Scientist: What is the target, and what are we working with?

Colleague: It is an SgcJ/EcaC family oxidoreductase from Actinomycetes, though the sequence may be only one domain of it. The binder is a nanobody.

Scientist: Here are both starting sequences.
Target: MSVTTEVVADAVRAVFDELSRTWAAGDGDGFAAHFADDATVVLPGAHLPSRDAIRAGMTAAFAGPLKGTSRSHQVLSARALGTDAAVVVTDSRTEFAGSPGPAEWATWVFTRRDDRWLVAAYHGCPQASA
Nanobody, the first parent sequence: QVQLVESGGGSVQAGGSLRLSCAASGRTSSIFMMAWFRQAPGKERENVAVIFTADGSTYYAESVKGRFTISRDNAKNTVYLQMNSLKPEDTAVYYCAAYVGPGGLSRYFNAKTYWGQGTQVTVSS

The predicted pose of the binder on its target:
């Protein structure tokens, strides 16, 4: 029985739903609001070192190549790191024109502040090699 | 800077076919993705199809899947939209978009978007 896994997965599910909703809406401000002020995003070719950088980068992307896209996350694992942090792994995909793009792995670090779960770090990569 | 010129629009009856072309010129070597959008009167512009230049992968809106095909002639920097089994609801101005990014993988966050002027497609019942 893994009560910790189920509790953390339920707590972060609302965050993933909001990240997907704000992405589909092209809402960079709303998207970034789910990140801690010192959060980082790392993926191949990009390092966004703060919530402000995440907001600016995602706003630009939603106005450009990510316009009209949506993004989904399937939680593969979630575990607590003490009472105020969690590590989550997802299978994530961006849909271009409504069609699923290549699958991605992502590791997320969440922190709980003032009864809110915020993303503290994101690291993503393609599932398929080269 | 990149210039895009669409062509091939026109009027057809429902069930007919049209082939749109989008010729890219200028500094085209950094284009990493091209797309077709459409805008019907009173509606927001919507993404219809996407093609990535590196591997040729393609993606389609559910409303056109199986009927429309996006393709690219790499030698001519031209992207096409073959539209078959056209319906009145496909009536719109169709726009080509090209996305130019810096080298490397940060292109999504630093991309510059170029649009064509649009070409009208009218499908009558």
């Amino acid at each position: 029985m893994s009560v910790t896994t189920e509790v953390v997965a339920d707590a972060v599910r609302a965050v993933f739903d909001e990240l997907s909703r704000t992405w589909a809406a092209g809402d960079g401000d709303g998207f970034a609001a789910h990140f801690a002020d010192d959060a980082t995003v790392v993926l191949p070719g990009a390092h966004l070192p703060s919530r402000d950088a995440i907001r600016a980068g995602m706003t630009a992307a939603f106005a450009g190549p990510l316009k009209g896209t949506s993004r989904s996350h399937q939680v593969l694992s979630a575990r607590a790191l003490g009472t105020d942090a969690a590590v989550v792994v997802t299978d994530s995909r961006t849909e271009f024109a409504g069609s699923p793009g290549p699958a991605e792995w992502a590791t997320w670090v969440f922190t709980r502040r003032d009864d809110r779960w915020l993303v503290a770090a994101y690291h993503g990569c393609p599932q398929a090699s080269a | 800077q990149v210039q895009l010129v669409e062509s091939g629009g026109g009027s057809v009856q429902a069930g007919g076919s049209l082939r749109l072309s989008c010729a890219a010129s200028g500094r085209t070597s950094s284009i990493f993705m091209m797309a077709w959008f459409r805008q019907a009167p009173g509606k927001e512009r919507e993404n219809v199809a996407v093609i990535f230049t590196a591997d040729g992968s393609t993606y389609y809106a559910e409303s056109v899947k199986g009927r429309f095909t996006i393709s690219r002639d790499n030698a001519k920097n031209t992207v096409y939209l073959q539209m078959n089994s056209l319906k009145p609801e496909d009536t719109a101005v169709y726009y080509c978009a090209a996305y130019v990014g810096p080298g490397g993988l940060s292109r999504y966050f630093n991309a510059k978007t170029y649009w064509g002027q649009g070409t009208q497609v009218t499908v009558s019942s």

Scientist: What does the binding site look like?

Colleague: It is mostly greasy and uncharged. Leu43, Ala46 and Leu48 on strands and Gly57, Met58 and Ala61 on a helix form one patch. Beside it run loops rich in proline and glycine: Pro44-Gly45, Gly64 to Lys67, and Phe96 to Pro102. In the nanobody, Phe109 of CDR3 covers the patch, while Tyr59 of CDR2 lies against the target's Phe96, Ser99, Pro100 and Gly101. The backbones of the binder's Tyr60 and Ala61 hydrogen-bond to the target's Ser99 and Ala97.

Scientist: How firm is all this?

Colleague: The structures and the verdicts on binding both come from computation, so they are reasonable guesses and not measurements. Mutations sharing a round are also judged together.

Scientist: The first round puts tyrosine in place of Phe32 in CDR1, tryptophan in place of Phe52 in CDR2, and isoleucine in place of Tyr99 and glutamine in place of Leu105 in CDR3. What happens?

Colleague: The set is predicted to weaken binding greatly, so the parent sequence stays. Phe32 and Tyr99 both pack on the target's Pro65, Phe52 on Phe96 and Leu105 on Pro44. With the changes, the model finds no placement it trusts. Polar glutamine probably suits a proline less well than leucine does, but the four can't be separated.

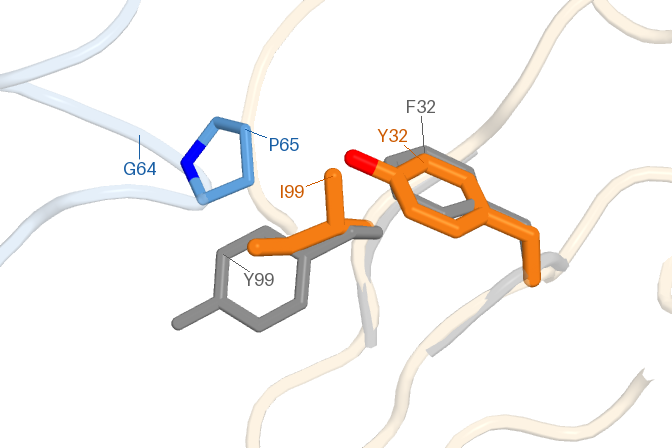
Tyrosine in place of Phe32 and isoleucine in place of Tyr99, laid onto the parent's pose, with old side chains gray, new ones orange and the target's Gly64 and Pro65 blue. Dashes in these pictures mark polar contacts in a single prediction; the text counts only contacts that most of the models share.

Scientist: Next, isoleucine in place of Tyr59 and leucine in place of Phe109?

Colleague: That pair falls far below the parent in silico and is dropped. Tyr59 covers the loop from Phe96 to Gly101, and Phe109 fills the patch from Leu43 to Ala61; neither contact set survives in a dependable pose. Both replacements are greasy but lack a ring, so lost aromatic surface is a likely reason.

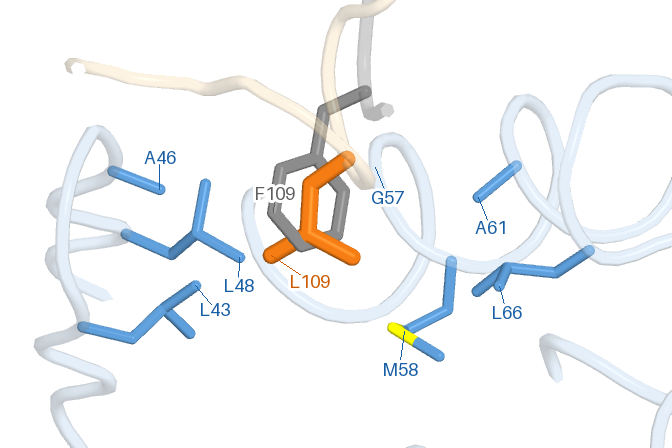
Leucine in place of Phe109, near the target's Leu43, Ala46, Leu48, Gly57, Met58, Ala61 and Leu66.

Scientist: What about aspartate in place of Tyr59, with phenylalanine in place of Leu105, threonine in place of Ser106 and glutamine in place of Tyr108?

Colleague: Binding is predicted to weaken severely, and the parent sequence is unchanged. Tyr108 packs on the target's Pro65 and Leu66, while Ser106 only grazes Gly45. No reliable interface remains. Aspartate brings a charge to a loop that tyrosine covers with its ring, which may be part of the trouble.

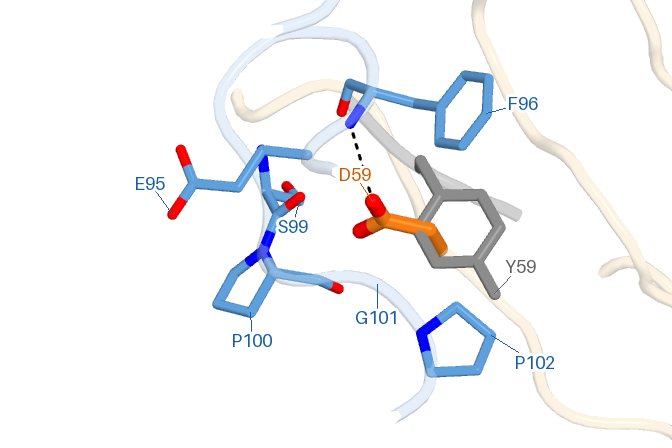
Aspartate in place of Tyr59, near the target's Glu95, Phe96, Ser99, Pro100, Gly101 and Pro102.

Scientist: Then lysine in place of Met33, tyrosine in place of Phe52, tyrosine in place of Phe109 and asparagine in place of Thr113?

Colleague: This combination underperforms by a wide margin in silico and is not kept. Met33 sits on the target's Pro65 and Phe96; Thr113 makes only marginal contact with Ala63 and Gly64. The model can't place the new version with confidence. Lysine's charge among greasy neighbors, and a hydroxyl added at 109, are both plausible culprits.

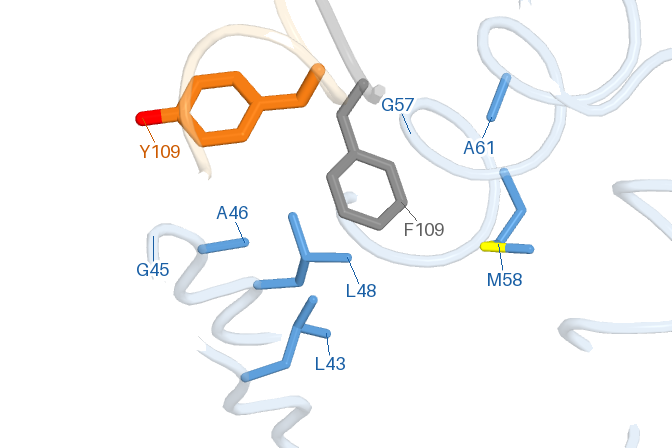
Tyrosine in place of Phe109, laid onto the parent's pose, near the target's Leu43, Gly45, Ala46, Leu48, Gly57, Met58 and Ala61.

Scientist: And histidine in place of Tyr59 with glycine in place of Ser106?

Colleague: A large predicted loss of binding again, so the parent holds. Ser106 has little contact to lose, which puts suspicion on position 59 without proving it. Histidine is aromatic, but smaller and more polar than tyrosine, and may cover the loop less well.

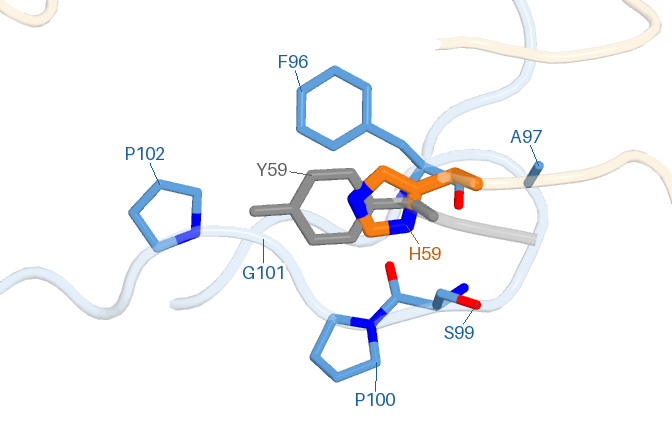
Histidine in place of Tyr59, near the target's Phe96, Ala97, Ser99, Pro100, Gly101 and Pro102.

Scientist: The next round has tryptophan in place of Phe32, valine in place of Leu105, methionine in place of Ala111 and leucine in place of Thr113.

Colleague: It ranks far below the parent sequence in silico and goes no further. Phe32 and Ala111 both lie against the target's Pro65, and Leu105 against Pro44, but the altered design has no trustworthy pose. Three of the four side chains grow, so crowding is a fair guess.

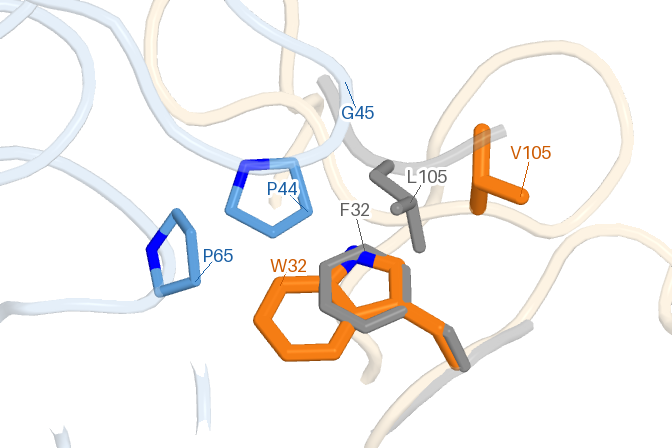
Valine in place of Leu105 and tryptophan in place of Phe32, laid onto the parent's pose, near the target's Pro44, Gly45 and Pro65.

Scientist: How about phenylalanine in place of Ser29, isoleucine in place of Phe32 and phenylalanine in place of Tyr99?

Colleague: Predicted binding drops sharply, and the parent stays. Ser29 has no steady contact with the target, whereas Phe32 and Tyr99 share Pro65. Position 32 loses its ring and position 99 only its hydroxyl; either could matter, and the round can't say which.

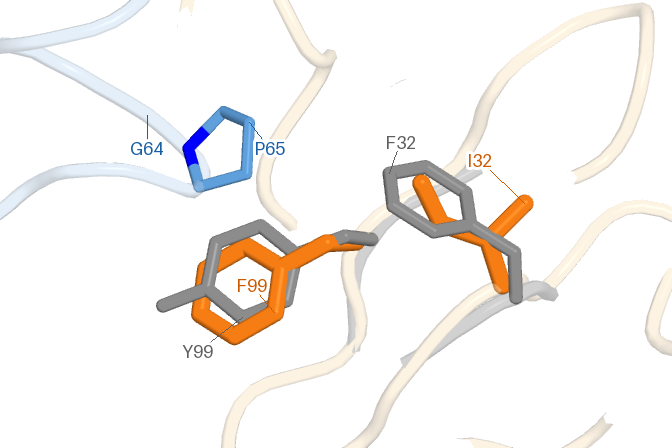
Phenylalanine in place of Tyr99 and isoleucine in place of Phe32, laid onto the parent's pose, near the target's Gly64 and Pro65.

Scientist: Now isoleucine in place of Val50, phenylalanine in place of Tyr59, asparagine in place of Phe109 and valine in place of Thr113?

Colleague: The result is much poorer than the parent in silico, so nothing carries forward. Val50 just brushes the target's Phe96. Asparagine looks like the worst mismatch, since it would set a small polar group against the greasy patch that Phe109 fills, but that is an inference from a group of four.

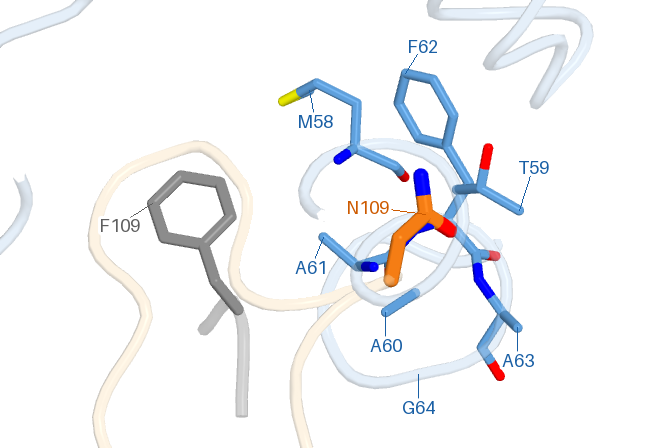
Asparagine in place of Phe109, laid onto the parent's pose, near the target's Met58, Thr59, Ala60, Ala61, Phe62, Ala63 and Gly64.

Scientist: Next come two CDR2 mutations: methionine in place of Phe52 and glutamate in place of Ala54.

Colleague: This pair outperforms the parent in silico and becomes the new parent sequence. Met52 still packs on the target's Phe96, as the phenylalanine did, and Tyr108 now reaches Phe96 too, while Phe109 gives up Ala61. Methionine's flexible, greasy chain may adapt well to that ring. Glu54 touches nothing steadily, so the contacts don't show what it contributes.

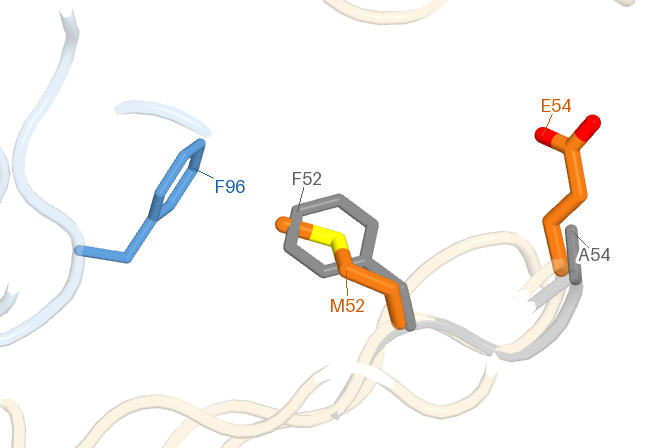
Methionine in place of Phe52 and glutamate in place of Ala54, near the target's Phe96.

Scientist: From that parent, phenylalanine in place of Ser106 and methionine in place of Phe109?

Colleague: Binding is predicted to be far weaker, and the parent with Met52 and Glu54 remains. In it, the side chain of Ser106 hydrogen-bonds to the backbone of the target's Gly45. Phenylalanine can't make that bond and is much bulkier, while methionine takes the ring away from 109. No confident arrangement is left to show which matters more.

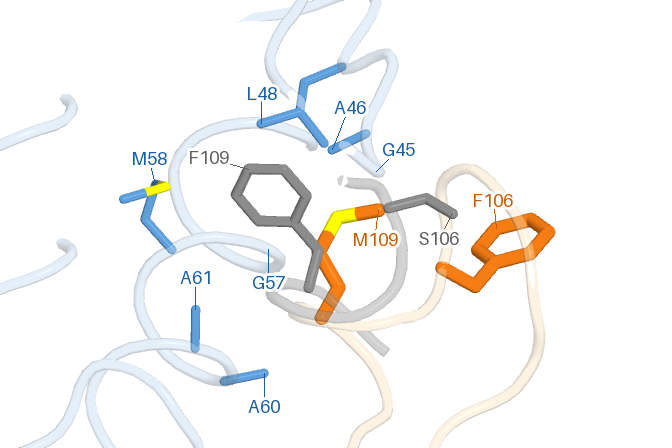
Methionine in place of Phe109 and phenylalanine in place of Ser106, near the target's Gly45, Ala46, Leu48, Gly57, Met58, Ala60 and Ala61.

Scientist: And glycine in place of Leu105 with phenylalanine in place of Tyr108?

Colleague: It underperforms the parent, plainly though not drastically, and is set aside. Phe108 keeps its packing on the target's Pro65, Leu66 and Phe96. At 105, packing on Leu43 and Pro44 shrinks to light contact and a backbone hydrogen bond to Pro44 disappears. Glycine's extra flexibility may loosen the loop, but the lost tyrosine hydroxyl can't be excluded.

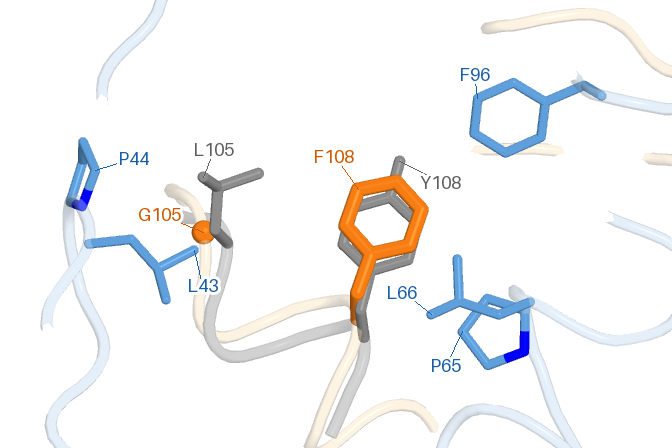
Phenylalanine in place of Tyr108 and glycine in place of Leu105, near the target's Leu43, Pro44, Pro65, Leu66 and Phe96.

Scientist: The following round is all alanine: in place of Ser57, Leu105 and Ser106.

Colleague: The trio is predicted to strengthen binding, a plain gain, and is carried forward. Yet the contacts thin out: Ala105 only skims the target's Pro44 and Gly45, and Ala106 loses the serine's hydrogen bond to Gly45. Position 57 has no steady contact before or after. The contacts therefore don't explain the improvement.

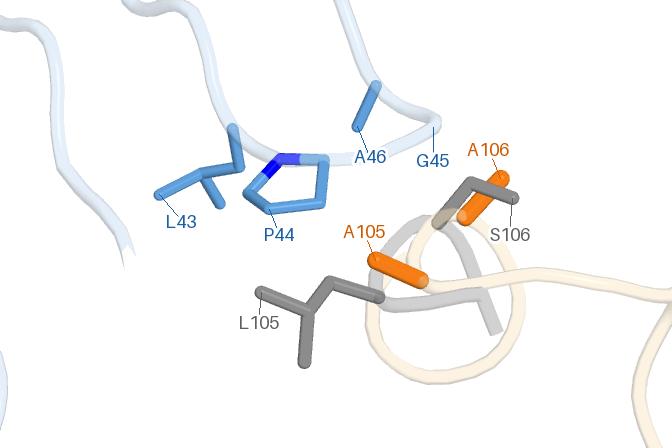
Alanine in place of Leu105 and of Ser106, near the target's Leu43, Pro44, Gly45 and Ala46.

Scientist: On top of those alanines, tryptophan in place of Met52 and tyrosine in place of Ala111?

Colleague: The model predicts a severe loss, so the parent sequence keeps Met52 and Ala111. These pack on the target's Phe96 and Pro65, and the replacements yield no dependable pose. Both are much larger, so lack of room is the simplest guess.

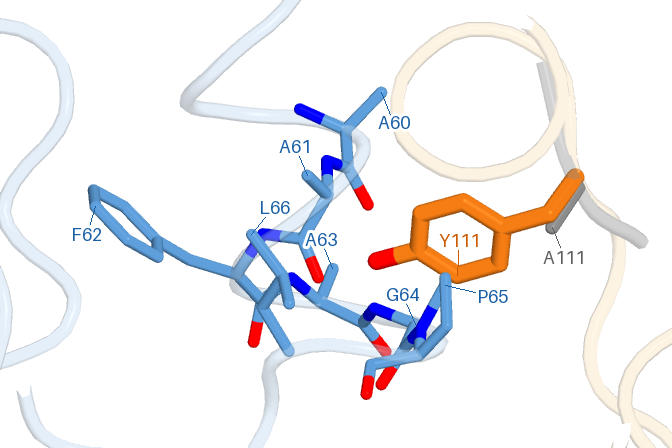
Tyrosine in place of Ala111, laid onto the parent's pose, near the target's Ala60, Ala61, Phe62, Ala63, Gly64, Pro65 and Leu66.

Scientist: Then leucine in place of Tyr59, arginine in place of Ala105, tryptophan in place of Tyr108 and isoleucine in place of Phe109?

Colleague: This one lands far behind the parent in silico and is discarded. It disturbs three well-packed positions, 59, 108 and 109, and adds a large charged side chain at 105. Losing the rings at 59 and 109 may hurt, but no single change can be blamed.

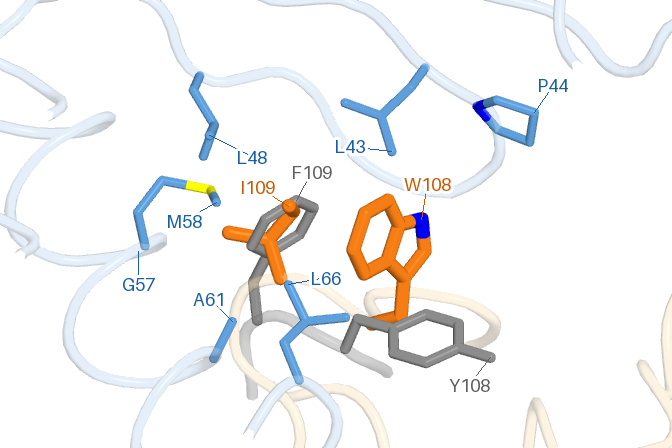
Isoleucine in place of Phe109 and tryptophan in place of Tyr108, near the target's Leu43, Pro44, Leu48, Gly57, Met58, Ala61 and Leu66.

Scientist: What of leucine in place of Thr53, alanine in place of Val100, glycine in place of Pro102 and threonine in place of Asn110?

Colleague: Together they outperform the parent in silico and are all kept. None of the four positions holds a steady contact with the target, before or after. The one gain is elsewhere: Ala106 now packs on the target's Ala46. An indirect effect on loop shape is possible, but the contacts don't establish it.

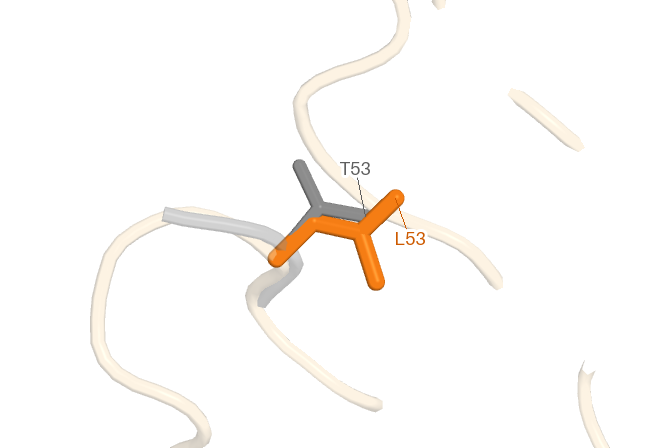
Leucine in place of Thr53, with no target residue close enough to be drawn.

Scientist: So which sequence stands at the end?

Colleague: The one from this last round, predicted to be a far better binder than the starting nanobody.
Final nanobody: QVQLVESGGGSVQAGGSLRLSCAASGRTSSIFMMAWFRQAPGKERENVAVIMLEDGATYYAESVKGRFTISRDNAKNTVYLQMNSLKPEDTAVYYCAAYAGGGGAARYFTAKTYWGQGTQVTVSS

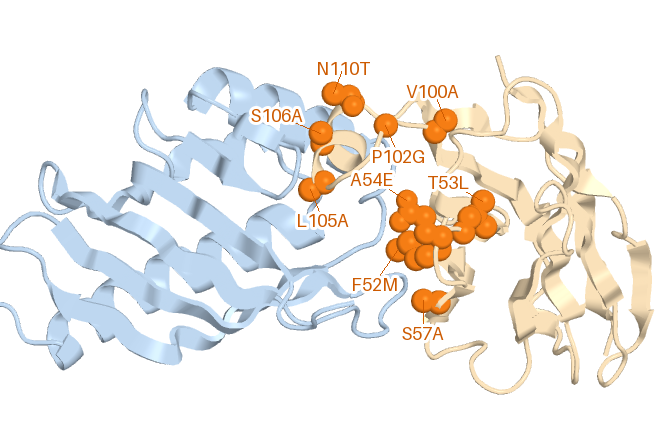
The whole final complex, target pale blue and nanobody pale orange, with side chains that differ from the start as orange spheres.

Scientist: What does this target want from a binder?

Colleague: The predictions favor broad, greasy and aromatic cover with little bulk between. Phe109 belongs on the patch formed by Leu43, Ala46, Leu48, Gly57 and Met58: leucine, isoleucine, methionine, tyrosine and asparagine there all appear in rounds that fare far worse. Tyr59 suits the Phe96 to Gly101 loop, and every substitute, even phenylalanine, sits in a failing round. Phe32, Tyr99 and Tyr108 look worth keeping around Pro65, as does Met33.

Scientist: And the smaller positions?

Colleague: Methionine is favored at 52, where tryptophan and tyrosine appear only in losing sets. Alanine is favored at 105 and 106, and the original alanine at 111. The backbone bonds from 60 and 61 to Ser99 and Ala97 persist in the final model and deserve protecting. What to avoid is charge or strong polarity against the greasy surfaces, and extra bulk at 105, 106 and 111. Since every round mixes mutations, these are leanings, not proofs for any single residue.